An exposed phenylalanine on a strand of a bacterial conjugal transfer protein marked the site where this nanobody sat, amid leucines and valines bordered by charged loops.

Target sequence: MNTKIRSRTSFPRVLEDTLYQAYQEGKRSVDFLLLFPVKDTEREMIISQVKAHAIVLDAKWRFGTVLFTAYIRY

Starting nanobody: QLQLVESGGGLVQAGGSLRLSCTASGRLGDMGWFRQGPGKEREFVASIDGSDGSTYYADSVKGRFTISRDNAKNTLYLQMNSLKSEDTAVYYCAKIEGYFGSDSGSSNRIEFVWGKGTRVTVSS

In silico complex, binder last:
């Protein structure tokens, strides 16, 4: 399961692929590590994109903008 | 419990260089450097993959900073060249660990072991 997101360009694909893999494996949640800095003005935009996925119940930032946890909807 | 101790921080003039070290009480694995500037959130700087040694850098430090390791000494390094005032921050070493639950339906979590940080101040 790829939980590391290395760029803004790969973000949508890695997010979607990993969310569905986590869903198929029956995971309650999955953490995504961001290997790029996130500006304060980007925090809400990013978390809103994650929450927009049909299989996402909720999402929360951890350690500032280092990672976020996505909770899976079943 | 794994311990990480950073050293090598200090005051340096813009354009200067500094080398940070992070000594671990056990094996390195997936490791990273993160930093927190005044009034800012902690952000990614660089990482090194524990399995194949691949390195990744924030765009703002690429070409100026080099992450490296000495597995025999359980020590992670950050060589910082061409320092700028915006590099002023507390720099944190971290071991990046996955938690893969023992139960069906477990969370796929990323855990960190954080160092205490070392302060870098870049003056003009």
């Amino acid at each position: 399961m790829n939980t590391k997101i290395r760029s803004r360009t790969s973000f949508p694909r890695v997010l979607e692929d990993t969310l569905y893999q986590a869903y198929q494996e029956g995971k309650r949640s999955v953490d995504f590590l961001l290997l790029f800095p996130v500006k304060d003005t980007e925090r809400e935009m990013i978390i809103s994109q994650v929450k927009a996925h049909a299989i996402v119940l909720d999402a929360k930032w951890r350690f500032g903008t280092v990672l976020f946890t996505a909770y899976i909807r079943y | 419990q794994l311990q990480l101790v950073e050293s090598g921080g200090g005051l340096v003039q813009a354009g200067g260089s500094l080398r940070l070290s992070c000594t671990a009480s056990g094996r390195l694995g997936d490791m990273g450097w993160f930093r927190q500037g005044p009034g800012k959130e902690r952000e990614f700087v660089a990482s090194i993959d524990g399995s194949d040694g691949s390195t990744y850098y924030a765009d703002s430090v690429k070409g100026r900073f080099t992450i490296s390791r000495d597995n025999a000494k359980n020590t992670l390094y950050l060589q910082m060249n061409s320092l700028k005032s915006e590099d002023t921050a507390v720099y944190y070493c971290a071991k990046i660990e996955g938690y893969f639950g023992s139960d069906s339906g477990s969370s796929n979590r990323i855990e960190f072991v954080w160092g205490k940080g070392t302060r870098v101040t870049v003056s003009s």

All structures and binding effects here were computed, and only experiments could confirm them. Numbering runs sequentially along each chain, without an antibody scheme.

That phenylalanine, target F63, formed a hydrophobic patch with L33, V66 and L67, covered by binder F34, I96, I110, L112's precursor F112, and W114. Nearby, the binder's long CDR3 loop paired with the target strand at S29 and D31. Each mutant was built on the baseline, the best design so far, and its replacements were kept only if it ranked higher.

Y56D replaced a binder tyrosine that hydrogen-bonded to target R6 and rested against R6 and L35. Predicted association was on par with the baseline, so tyrosine stayed. The aspartate kept both neighbors and formed a salt bridge with R6, apparently an even trade.

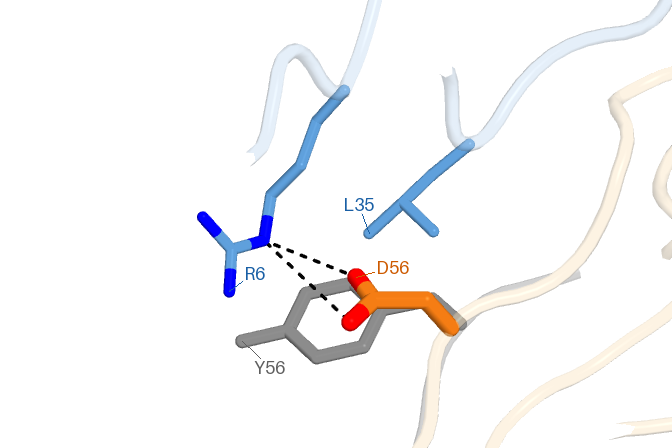
Y56D is shown with the old side chain gray, the new one orange, and target R6 and L35 blue. The close-ups each come from a single predicted structure, whose polar contacts are dashed; some don't hold up in repeat predictions, and the text doesn't count them.

F100R+S107H+N108S+R109L altered CDR3, where S107 hydrogen-bonded to target S29, and N108 touched M1 and V30 while pairing its backbone with S29 and D31. F100 and R109 made little contact. The mutant showed a computed loss in affinity. It could not be placed reliably, leaving the cause open.

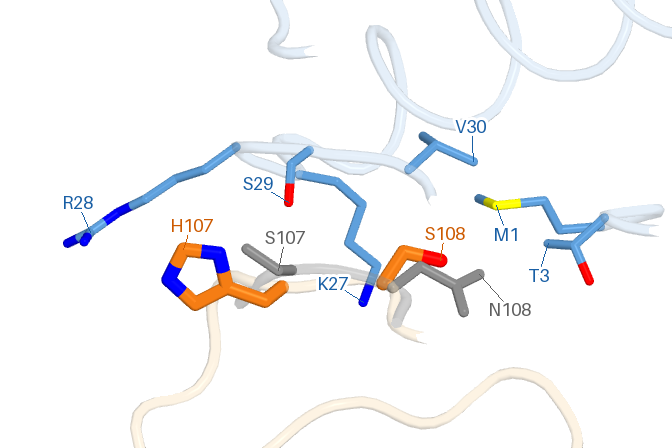
N108S and S107H are shown near target M1, S29 and V30.

S106F+N108W put aromatics at the strand-pairing N108 and at S106, which grazed target K27 and R28. This form was predicted to grip less tightly. Its binding geometry was uncertain, though two large rings may have crowded the strand.

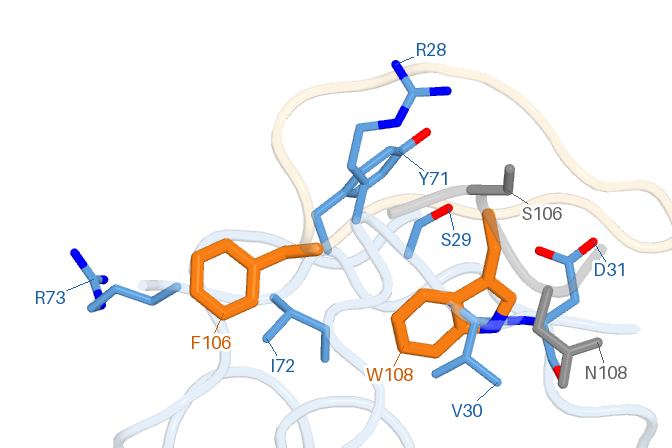
N108W and S106F are overlaid on the earlier pose near target R28 through D31.

D49R+R109L changed binder residues that only brushed target K4 and D31, respectively. The modelled interaction became weaker. No dependable structure emerged, but an arginine near target K4 and R6 could have been repelled.

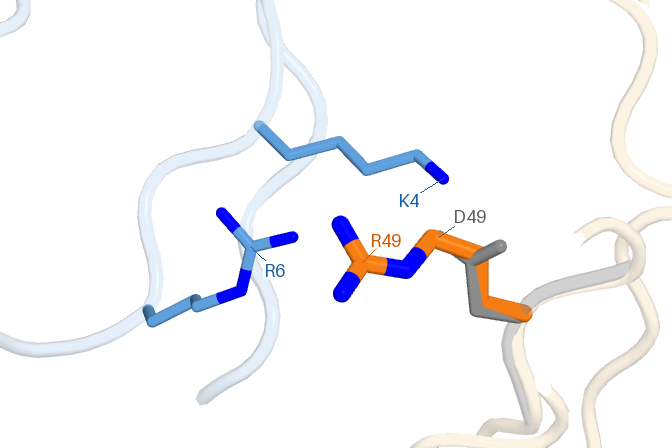
D49R is overlaid on the earlier pose beside target K4 and R6.

F100D+D103G+S107Y+R109I replaced the serine bonded to target S29 and three residues with little or no contact. The predicted effect was to weaken binding. With the complex unresolved, no single replacement could be blamed.

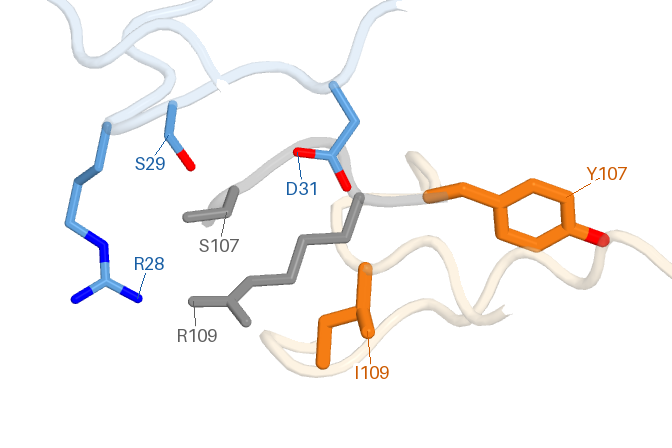
S107Y and R109I are overlaid on the earlier pose near target R28, S29 and D31.

I110H replaced an isoleucine that lay against target D31, L33 and L67, its backbone hydrogen-bonded to D31. This binder was expected to underperform the baseline. Its placement was uncertain, but polar histidine probably suited the two leucines poorly.

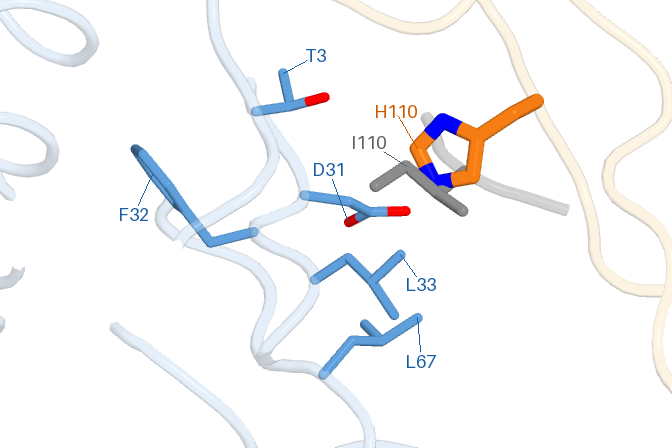
I110H is overlaid on the earlier pose among target D31, L33 and L67.

G98F+S107I+N108S+R109K changed the pair facing target S29 through D31, along with the largely unengaged G98 and R109. Computed association was disfavored relative to the baseline. There was no trustworthy structure to explain why.

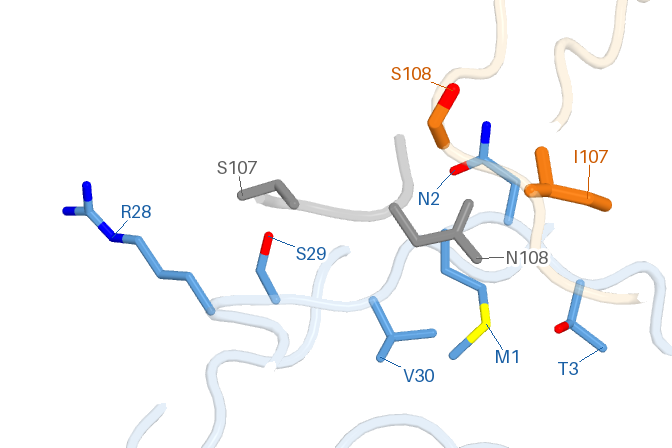
N108S and S107I are shown near target M1, R28, S29 and V30.

F112L shrank a binder side chain that touched target L33, F63, V66 and L67. The result was a large predicted gain in affinity, and this became the baseline. Leucine touched only L33. Elsewhere, binder D49 gained a salt bridge to target R6, F100 reached T3, and Y56 lost its hydrogen bond to R6. The smaller residue may have let the whole binder settle more comfortably, despite touching less itself.

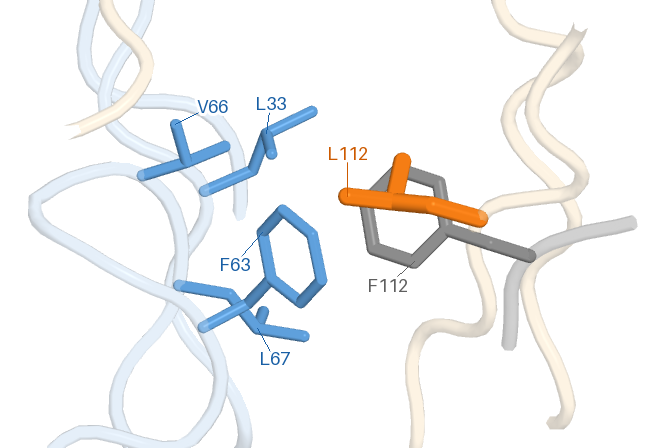
F112L is shown with target L33, F63, V66 and L67.

D49L+G101D replaced the aspartate now paired with target R6 and a glycine whose backbone bonded to K27. This form was predicted to grip far less tightly. It had no clear placement, although losing the charge pair or the glycine's flexibility could have been costly.

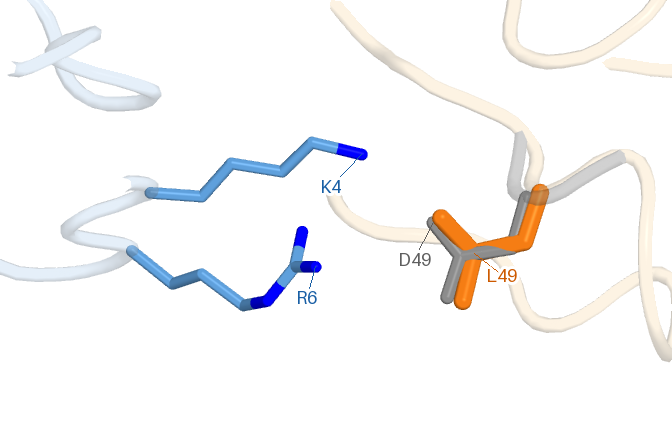
D49L is overlaid on the earlier pose beside target K4 and R6.

G101S+S104G changed that same glycine and a serine skimming target E25 and G26. The computed interaction was weaker. Neither new residue held a steady contact, and the binder's links from D49 to R6, F100 to T3 and G105 to G26 disappeared. New bonds from binder G105 to K27 and R109 to D31 apparently did not compensate.

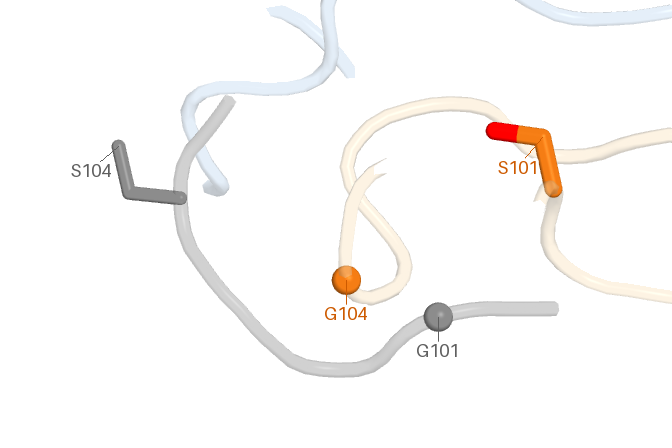
G101S and S104G are shown with the old binder overlaid on the new pose.

Y56R+G105Q replaced the tyrosine resting on target R6 and a glycine paired with the backbone of G26. Together they weakened predicted binding. Q105 kept the backbone bond, while binder L112 shifted from target L33 to L67. R56 bonded to the backbone of R6 but brought two positive charges together, a plausible penalty.

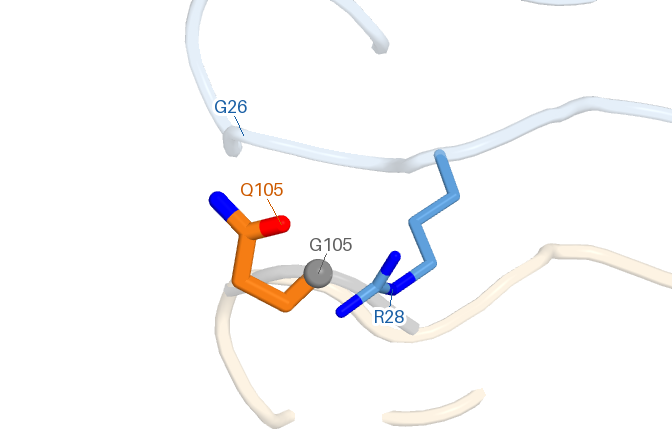
G105Q is shown beside target G26 and R28.

D103G+S104R+S107Y+N108D changed two residues at the fringe of target E25 through K27, plus the hydrogen-bond partners of S29 and K27. This binder was predicted to outbind the baseline and took its place. D108 formed a salt bridge with K27 and kept the strand pairing, Y107 leaned on R28, and G103 and R104 remained peripheral. Binder E41 lost its bridge to R43, and S106 its bond to K27. These mixed changes did not single out a cause.

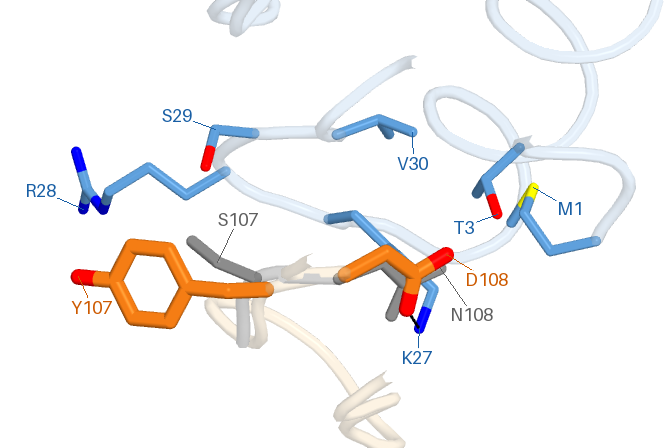
N108D and S107Y are shown near target K27, R28, S29 and V30.

F100H+S102W+S106Y+D108K replaced the unengaged S102 and the binder's partners for target T3, the R28 backbone and K27. Predicted association was strongly disfavored. K108 turned toward M1 and T3, losing the K27 bridge and S29 pairing, while backbone bonds to G26 and R28 also vanished. Repulsion from K27 and added bulk may have peeled the loop away.

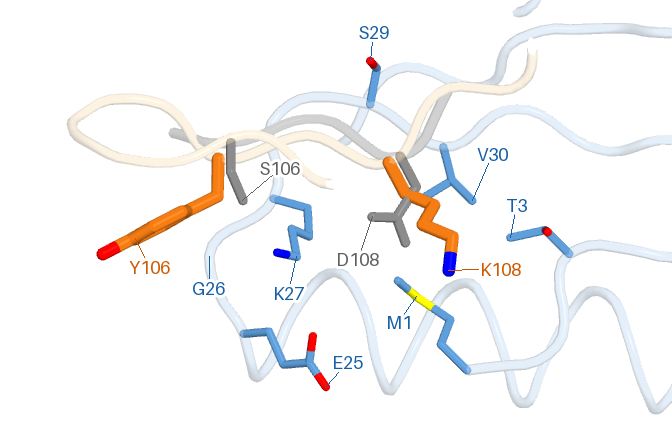
D108K and S106Y are shown near target M1, T3, K27 and S29.

D49E+R104G lengthened the acid paired with target R6 and removed an arginine grazing E25 and G26. The mutant registered a computed loss in affinity. E49 bridged both K4 and R6, but binder R42, F100 and L112 lost contact with F63, T3 and L67, respectively. The extra salt bridge may have come at the expense of fit.

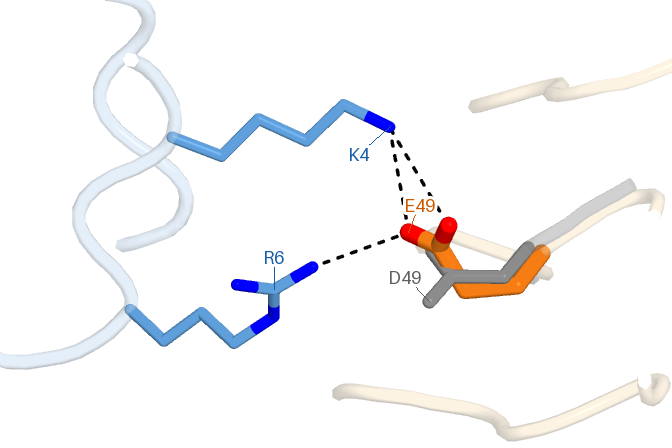
D49E is shown with target K4 and R6.

G105L+R109L replaced the glycine bonded to target G26 and an arginine just reaching D31. This form was expected to hold on far less tightly. No reliable arrangement was found, though leucines may have been ill suited to this polar edge.

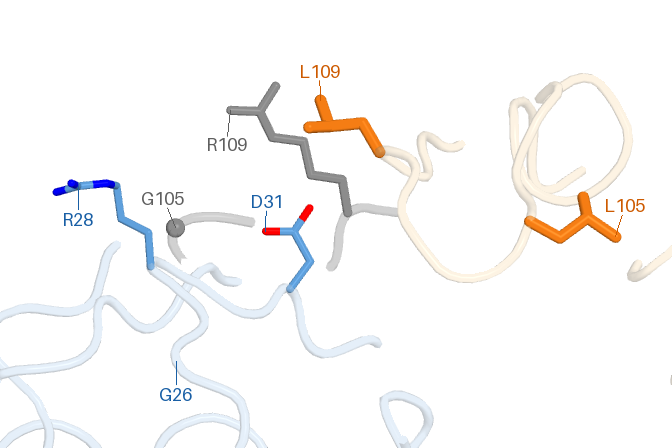
R109L and G105L are overlaid on the earlier pose near target G26, R28 and D31.

D108S removed the acid that bridged to target K27 and touched V30. The modelled interaction was neither stronger nor weaker, so the baseline stood. Serine preserved the backbone pairing with S29 and D31, while binder S106 regained its bond to K27 and E41 its bridge to R43. The charge at 108 therefore seemed replaceable.

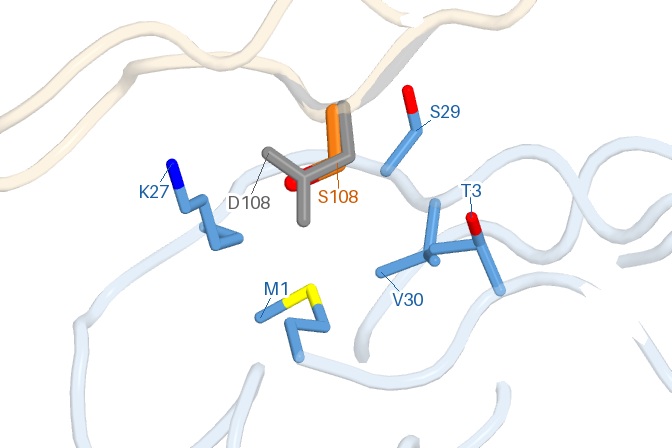
D108S is shown near target K27, S29 and V30.

D49W+Y56E+I96Q+G103R changed both binder partners of target R6, an isoleucine against L33 and a peripheral glycine. The combination greatly weakened predicted binding. The binder adopted a different pose, with W49 against target R43 and W61 through G64, E56 bridging K60 and R62, and Q96 bonding to T65. These contacts seemingly could not make up for the original arrangement.

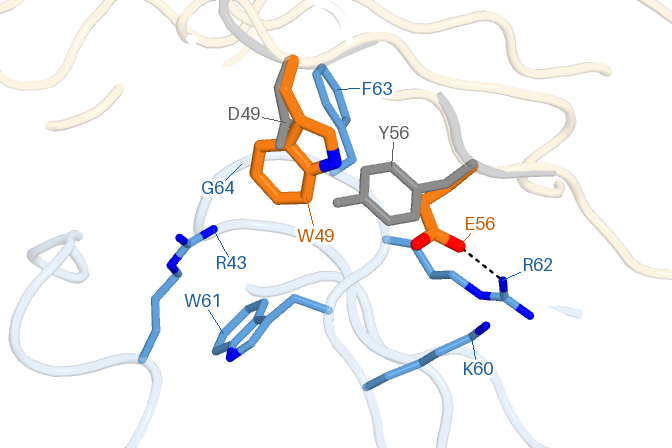
D49W and Y56E are shown near target K60, W61 and R62, with the old binder overlaid on the new pose.

Y107S+D108N returned the tyrosine on target R28 and the aspartate paired with K27 to their starting identities. This binder was predicted to outbind the baseline and was kept. S107 hydrogen-bonded to S29, and both N108 and S106 to K27, with the strand pairing intact. This neutral network probably fitted better, which suggested that the earlier four-replacement gain had come from D103G, S104R or both.

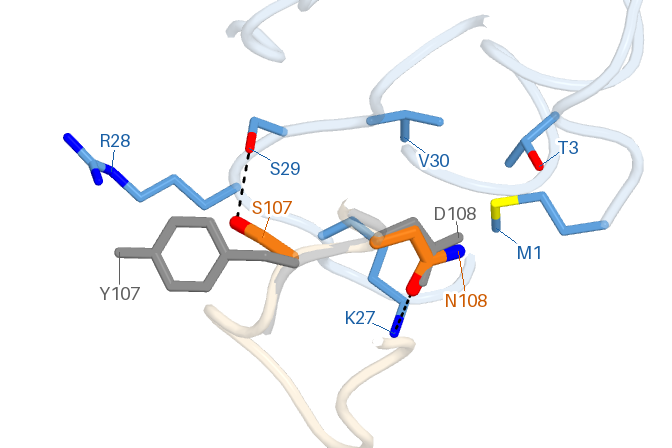
D108N and Y107S are shown near target K27, R28 and S29.

The best design overall carried D103G+S104R+F112L. It was predicted to bind far better than the start, with a confidently modelled interface.

Final nanobody: QLQLVESGGGLVQAGGSLRLSCTASGRLGDMGWFRQGPGKEREFVASIDGSDGSTYYADSVKGRFTISRDNAKNTLYLQMNSLKSEDTAVYYCAKIEGYFGSGRGSSNRIELVWGKGTRVTVSS

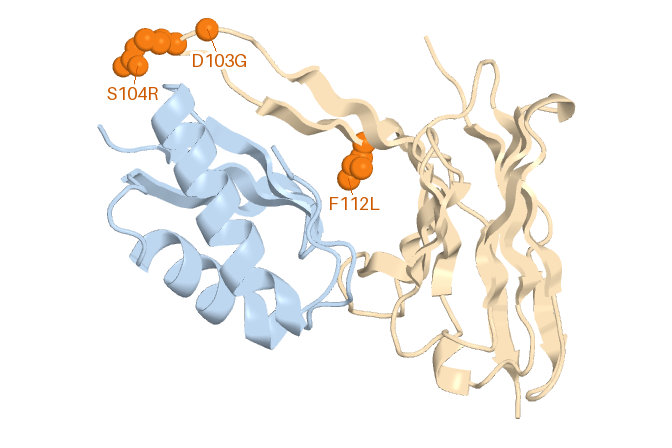
The final complex is shown with the target pale blue, the binder pale orange, and side chains that differ from the start as orange spheres.

The predictions favored hydrophobic cover for target L33, F63, V66 and L67, supplied by binder F34, I96, I110, L112 and W114, with leucine much preferred to phenylalanine at 112. They also favored a CDR3 backbone paired with target G26, R28, S29 and D31. The best such loop had glycines at 101, 103 and 105, arginine at 104, and small polar residues at 106 through 108. Around this core, binder acids D30, E41 and D49 met target K4, R43 and R6, while binder F44 covered L35 and F36.

The clearest thing to avoid was histidine at 110. Less certainly, because they were tried only in combinations, the predictions disfavored positive residues facing target R6 or K27, aromatics at 106 or 108, and giving up D49, G101, G105 or R109.